# Shaping a minibinder against UPF0102 protein DESME_11475

Our target was the UPF0102 protein DESME_11475 from Desulfitobacterium: MSAGPKKERGQQGENLAAQIVVSKWLKILMRNFRCSVGEMDIIALEGNRLIFIEVRTRSTPKFGWGEESIQSKKRGRLQRIAEYFLLSRQYREWPPIRFDLIAIRWDEDNPQTKWIKGI

We began with this 74-residue minibinder: QEFSRLGYFAIYLAYLLKTNYGFDDDDDVAALFKANRDQYSDDDAENTAQLKSVGFTKEQIDEYVAKGKELAAQ

Folding the sequences together gives this model.
Amino acid sequence: MSAGPKKERGQQGENLAAQIVVSKWLKILMRNFRCSVGEMDIIALEGNRLIFIEVRTRSTPKFGWGEESIQSKKRGRLQRIAEYFLLSRQYREWPPIRFDLIAIRWDEDNPQTKWIKGI
Amino acid sequence: QEFSRLGYFAIYLAYLLKTNYGFDDDDDVAALFKANRDQYSDDDAENTAQLKSVGFTKEQIDEYVAKGKELAAQ
């Protein structure tokens, strides 16, 4: 089964995001975490803080970076996803946590990326 | 300057991300390495295994280290 261009760009975007995370010396604990209330693309460690990272890939930018930041907030769902992860790893106390977005926009062969911290 | 293998790897990775993928930030890779080095092992084999688990190949890791050394020598 061959993947179409959109699926290929999605996989490329998630891999690129992981490389960006590694380039900042954050340790990736898990990729593609799934639970009953949703999913999280990358979970990484920055010192003692857990960073829950959503990755978005688009082939052509339609909106500015600020619009993605504004429209992407589902705090209750994100909090619940983090709770499921912490329980699944048997954390007794929550470490500091943060939710981030890595946005990737493809314009043919001119990709653009942005890491938006604290969404 | 003298870096570990992982340090040289990160230098080249940051260069690639900027030049090929438009990831433009002003972070100093050496300063980030110093601030976060405790998150990675001193054992090169363990660090290699960690990088492989997140999608890098052995060949990519070796290449990035070598190219990072070349960049740092400029």

The site took in a target helix running through Leu16 to Lys24, a loop bearing Trp25, and nearby strands and loops. The binder met it with three helices and their connecting loops.

Every structure here was computed, and every effect on binding was judged from a prediction model's assessment of the interface, with nothing measured. Each design was made by mutating the best binder so far, the working design, and was compared with it.

## Along the target helix and Trp25

We started with L13I+N36D. Binder Leu13 lay against target Gln19, Val22 and Ser23, while binder Asn36 rested on target Trp25. The pair was computed to be strongly unfavorable, and the binder could not be placed reliably. Branching near the helix backbone or a new charge beside the tryptophan may have spoiled the fit.

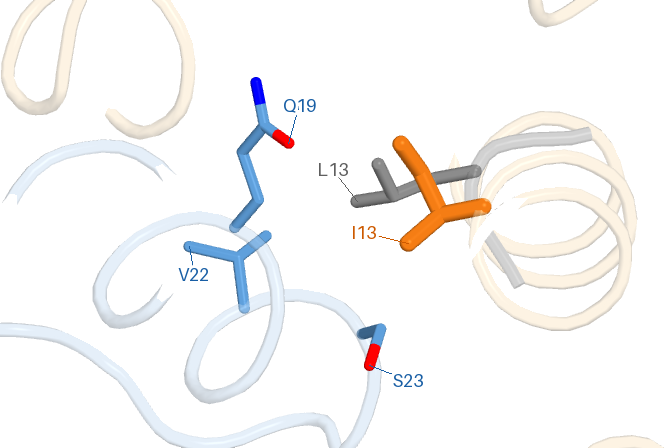
L13I beside target Gln19, Val22 and Ser23, with the old side chain in gray, the new one in orange and target residues in blue. In every panel, a dashed line is a polar contact in that particular model; the text goes by what most predictions agree on, which may be fewer bonds.

Next came L32W+Q39I. Binder Leu32 touched target Lys24, and binder Gln39 touched target Glu46 while hydrogen bonding to the backbone of Trp25 and Gly47. This design scored far below the working design, with no dependable binding geometry. Tryptophan may have been too bulky, or isoleucine awkward in the second helix.

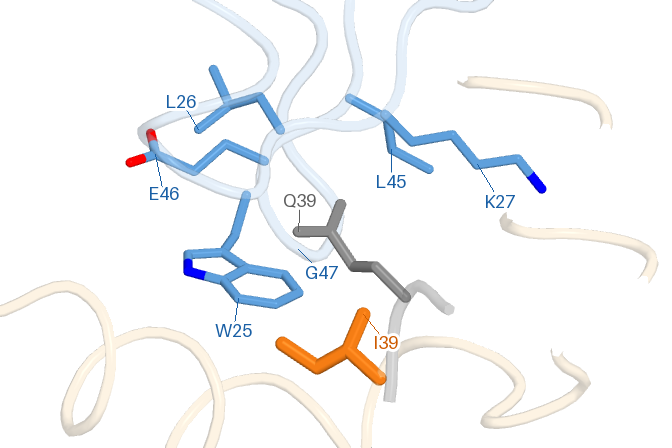
Q39I near target Trp25, Lys27, Glu46 and Gly47.

L6V+L17Y changed two leucines in the binder's first helix: Leu6 met target Trp25, and Leu17 met target Gln19 and Ile20. It was predicted to weaken binding. Val6 only grazed the tryptophan. Tyr17 added target Leu16 and Ser23 and a hydrogen bond to Gln19, but binder Leu13 lost target Gln19 and Val22, suggesting that the ring gained ground at a neighbor's expense.

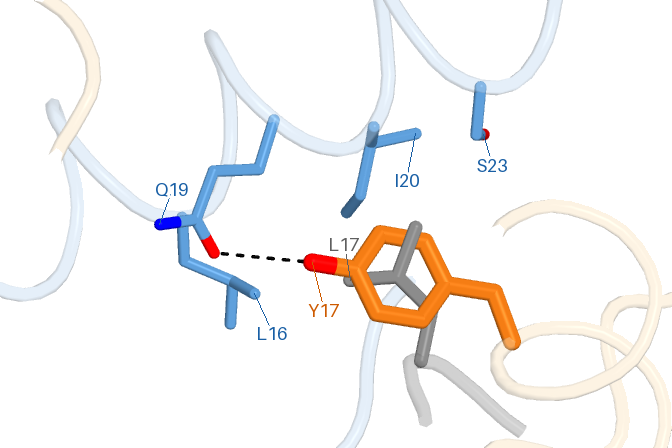
L17Y among target Leu16, Gln19, Ile20 and Ser23.

D25G replaced a binder loop aspartate that formed a salt bridge with target Lys24. It underperformed badly in silico, leaving the binder's placement uncertain. Glycine removes the charge and also frees the backbone, so a loosened loop may have mattered as much as the missing bridge, or more.

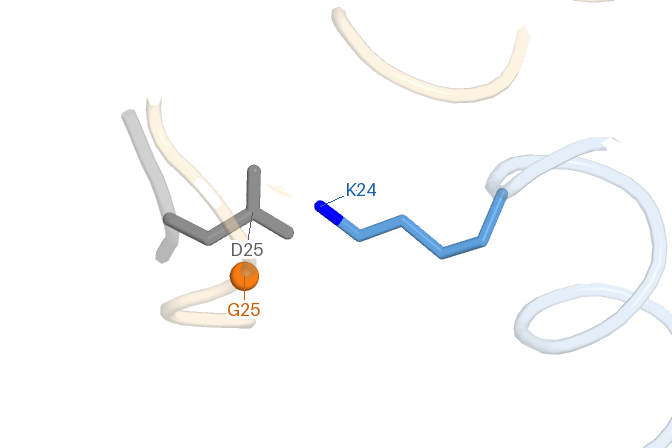
D25G beside target Lys24.

Y21Q+F33M exchanged two binder aromatics, Tyr21 against target Leu16 and Pro111, and Phe33 against target Trp25. The mutations were predicted to destabilize the complex severely, and no trustworthy arrangement emerged. Flexible chains probably made poor substitutes for broad, rigid rings, though either mutation could have been responsible.

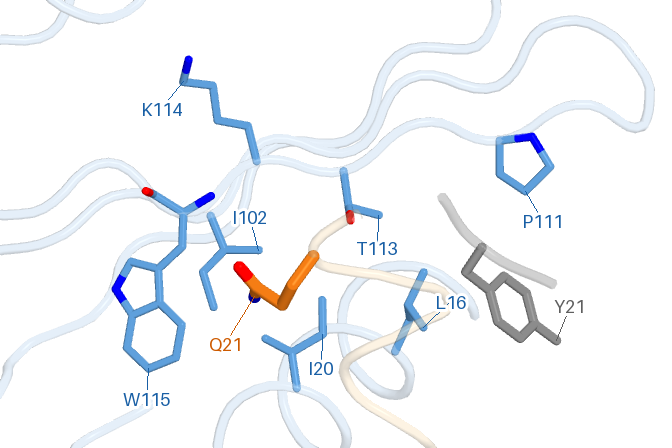
Y21Q near target Leu16, Ile20, Pro111 and Trp115.

## The Ile20 patch and the Lys27 strand

G22H+F23R altered the loop after the binder's first helix. Gly22 brushed target Pro111 and Thr113, while Phe23 covered target Ile20, Lys24, Thr113 and Trp115. The design scored below the working design. His22 skimmed target Pro111 and Gln112, and Arg23 found no lasting partner, perhaps because a positive charge suited neither the nonpolar patch nor the lysine beside it.

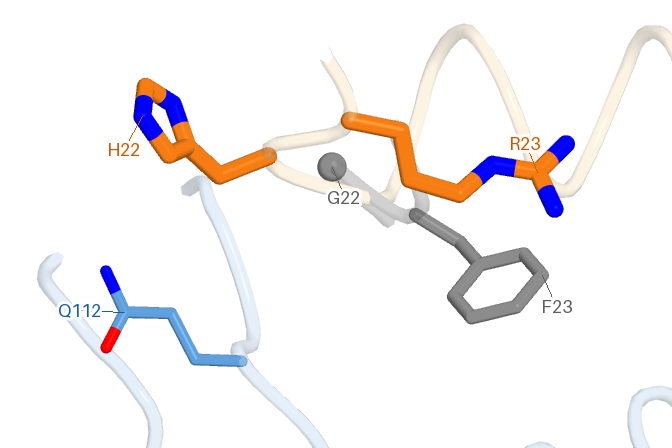
G22H+F23R with target Gln112.

F23S changed that same patch-covering phenylalanine alone. It was computed to be unfavorable. Ser23 kept only a faint contact with target Thr113, suggesting that a small polar group could not replace nonpolar packing on target Ile20.

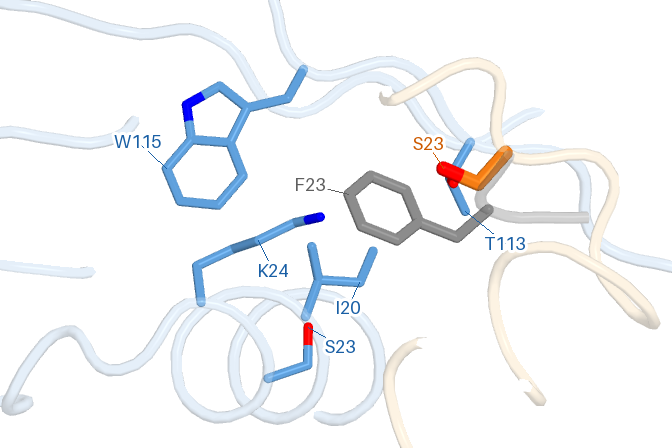
F23S near target Ile20, Lys24, Thr113 and Trp115.

F23V+Q39L revisited the phenylalanine along with binder Gln39, the hydrogen-bonding partner of the target backbone at Trp25 and Gly47. The pair outperformed the working design in silico and took its place. Val23 retained contact with target Ile20. Leu39 settled against target Lys27, Leu45 and Gly47, and its backbone hydrogen bonded to Lys27. Nonpolar packing at both spots plausibly helped, but neither mutation was tested alone.

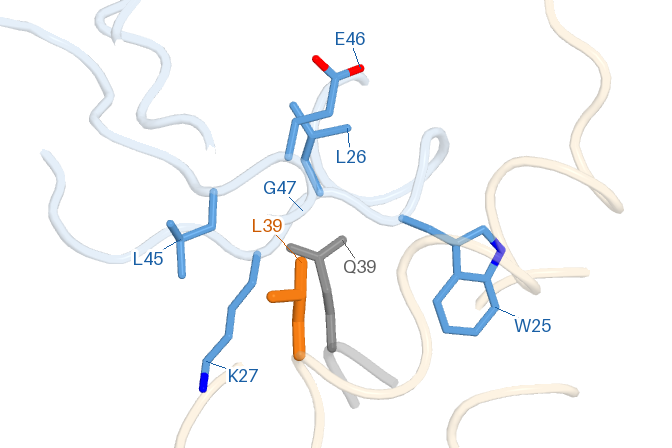
Q39L among target Trp25, Lys27, Leu45 and Gly47.

Q50Y took us to the binder's third helix, where Gln50 leaned on target Lys27 and hydrogen bonded to the backbone of target Ile28. The mutation was predicted to strengthen binding and was carried forward. Tyr50 made the same contacts, while binder Tyr40 lost its packing on target Leu26, so contacts alone did not explain the gain. Perhaps the stiffer ring supported the lysine's hydrocarbon chain better.

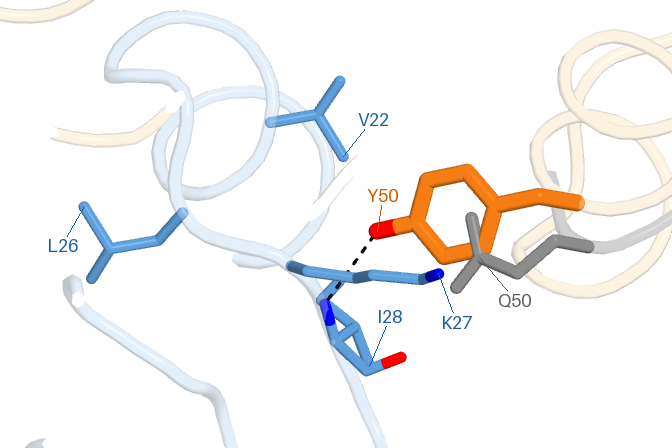
Q50Y beside target Lys27 and Ile28.

In L32F+L39N, the outgoing binder residues were Leu32, now touching target Lys24 and Trp25, and Leu39, touching target Lys27, Leu45 and Gly47. The design scored about level with the working design, which we kept. Phe32 shifted to target Leu26. Asn39 preserved the Lys27 and Leu45 contacts and hydrogen bonded to the Gly47 backbone, so a suitably placed polar group could apparently serve here too.

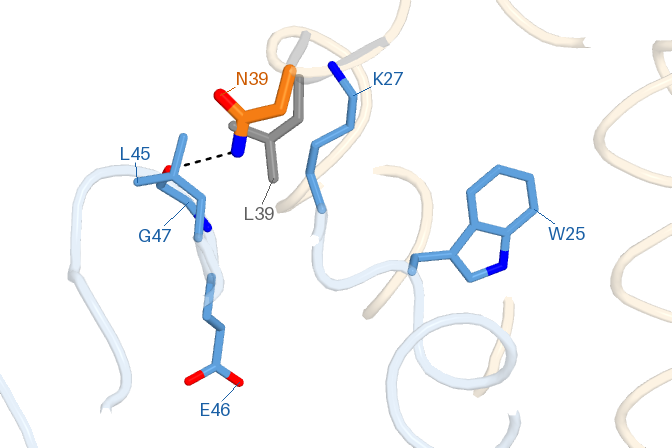
L39N among target Lys27, Leu45 and Gly47.

N36I+V54D swapped polarity in both directions. Binder Asn36 touched target Trp25 and bonded to the Gly47 backbone; binder Val54 touched target Ile28 and bonded through its own backbone to target Arg31. The computed effect was highly unfavorable, with no convincing docked position. Losing the asparagine's hydrogen bond or pressing a charge against isoleucine could each have contributed.

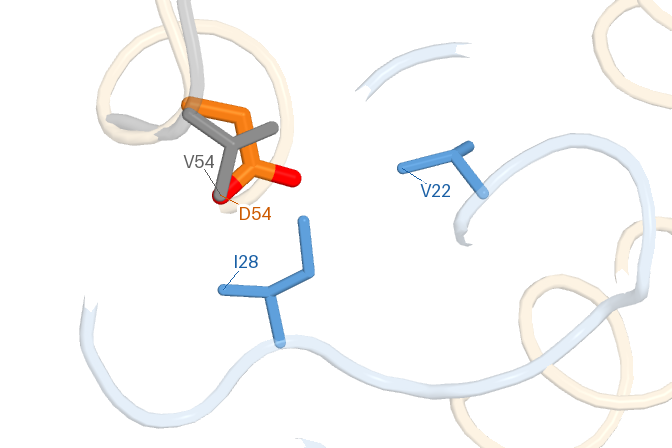
V54D near target Val22 and Ile28.

F33G+L39F removed the binder's Phe33 ring from target Trp25 and introduced a ring where Leu39 met target Lys27, Leu45 and Gly47. It underperformed in silico. Gly33 hardly reached the tryptophan, Phe39 held only Gly47, and binder Val54 lost its bond to target Arg31. Glycine probably left a gap, while phenylalanine may have fitted the strands poorly.

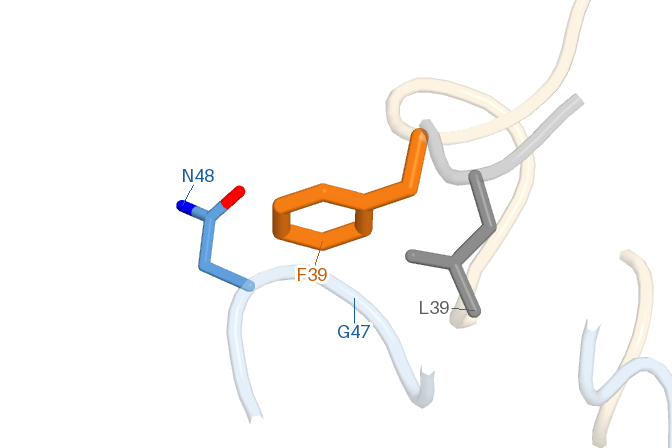
L39F near target Gly47 and Asn48.

Y50D put an acid where binder Tyr50 lay on target Lys27 and bonded to the Ile28 backbone. This was predicted to destabilize the complex. Asp50 formed a salt bridge with the lysine but gave up both earlier interactions, a trade that apparently did not pay.

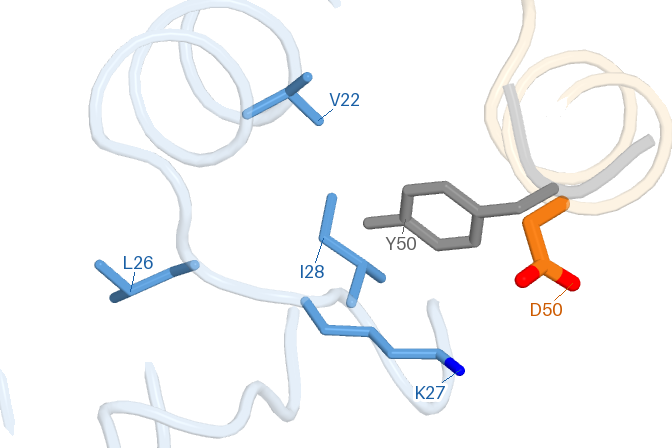
Y50D beside target Lys27 and Ile28.

## Around Val22 and Lys24

D24Q+F56D involved two binder loops. The backbone of Asp24 hydrogen bonded to target Lys24, and Phe56 rested on target Gln19. The design scored far below the working design and yielded no reliable complex. Replacing a packing ring with a charge seemed a likely cost, although the mutation at position 24 could also have disturbed its loop.

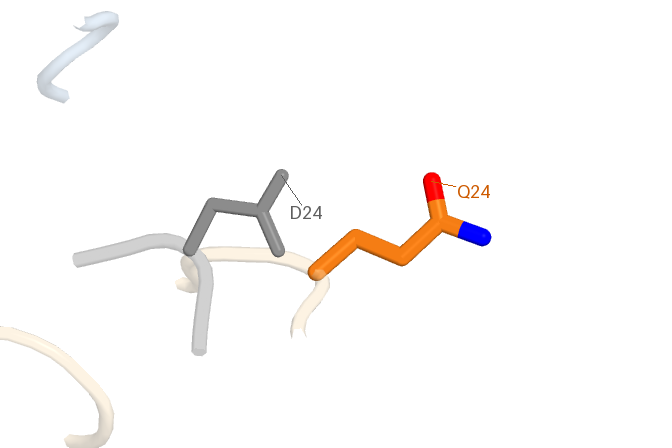
D24Q, with no target residue close enough to be drawn.

F9Y+V54A added a hydroxyl to binder Phe9, which grazed target Val22, and shortened binder Val54, the partner of target Ile28 and Arg31. Binding was predicted to weaken sharply. Yet Tyr9 now packed against Val22, and Ala54 kept both partners. Binder Tyr21 did lose target Leu16, and alanine offers less nonpolar surface, but the contacts did not readily explain so large an effect.

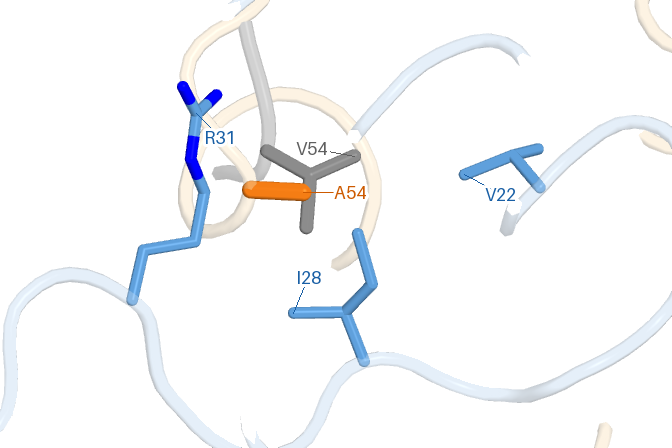
V54A near target Val22, Ile28 and Arg31.

L6P+V23I changed binder Leu6, on target Trp25, and binder Val23, on target Ile20. The pair was computed to be very unfavorable, and its placement was unresolved. Proline lacks the amide hydrogen used in helical bonding, making it the likelier cause, though isoleucine could not be cleared.

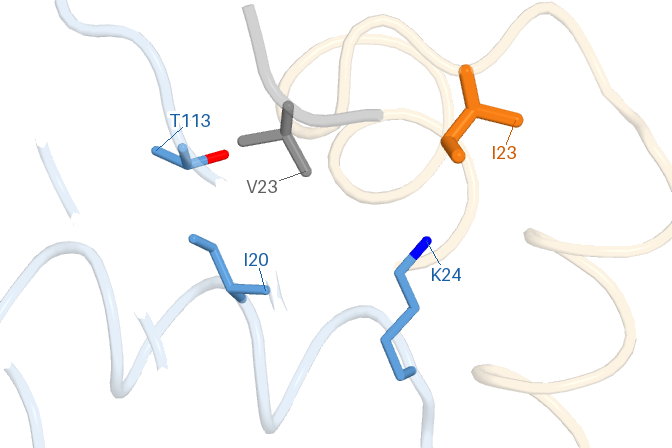
V23I near target Ile20, Lys24 and Thr113.

D24L+L39Q replaced binder Asp24, backbone-bonded to target Lys24, and restored glutamine where Leu39 met target Lys27, Leu45 and Gly47. It underperformed by a wide margin in silico. Both new residues made only glancing contacts, binder Phe33 and Asn36 came off target Trp25, and a salt bridge to target Lys24 passed from binder Asp25 to Asp28. That pattern suggested a shift of the loop and second helix together.

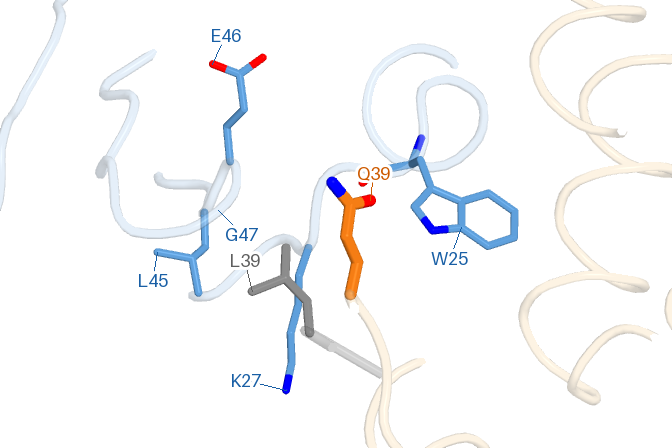
L39Q among target Trp25, Lys27, Leu45 and Gly47.

A10M+D26N lengthened binder Ala10, which touched target Trp25, and neutralized binder Asp26, which had no consistent target partner. Predicted to stabilize the complex, the pair entered the working design. Met10 reached both target Val22 and Trp25, while Asn26 remained unengaged. Binder Tyr21 gained target Trp106, and binder Asp25 lost its bridge to target Lys24, so that bridge appeared dispensable here. Methionine may have filled spare room, although the charge change could also have helped.

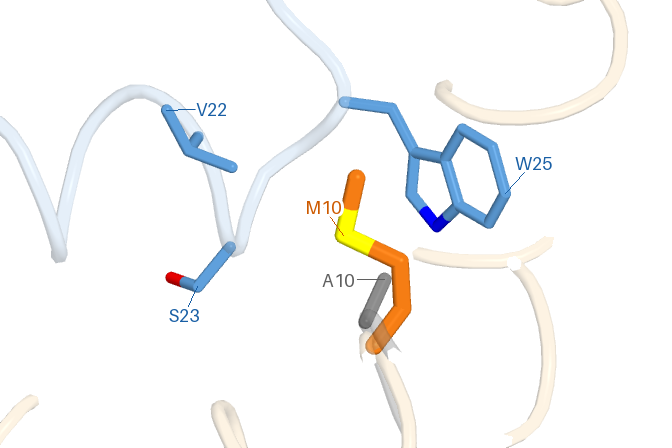
A10M beside target Val22, Ser23 and Trp25.

## The interface as a whole

The best design carried A10M+F23V+D26N+Q39L+Q50Y and scored far above the starting binder in silico: QEFSRLGYFMIYLAYLLKTNYGVDDNDDVAALFKANRDLYSDDDAENTAYLKSVGFTKEQIDEYVAKGKELAAQ

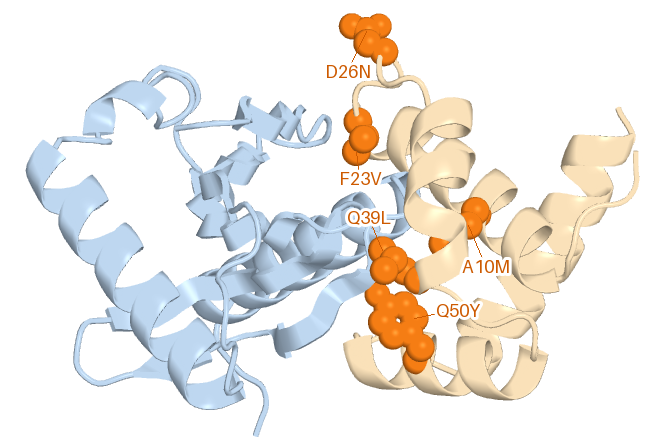
The final complex, with the target in pale blue, the binder in pale orange and side chains that differ from the start as orange spheres.

So what did this target want? The predictions favored a largely nonpolar cradle for target Trp25, built from binder Leu6, Met10, Phe33, Asn36 and Tyr40. Along the target helix, they favored hydrophobic or aromatic side chains at binder positions 13, 17, 21, 23 and 56, with valine sufficient at 23 in the company of Leu39. Beside target Lys24, they favored an acidic binder loop, where Asp27 supplied a salt bridge and Asp24 a backbone hydrogen bond.

At the target strands, the predictions favored binder Leu39 against target Lys27 and Leu45, with asparagine a possible alternative. They also favored binder Tyr50, which combined packing with a hydrogen bond to the target backbone, and a nonpolar Val54 against target Ile28.

The clearest things to avoid in the binder, each tested alone, were serine at 23, glycine at 25 and aspartate at 50. Paired mutations argued more tentatively against shrinking the residues around target Trp25, placing proline in the first helix, or putting charges at packing positions. Overall, the predictions favored close nonpolar packing supported by hydrogen bonds to the target's backbone.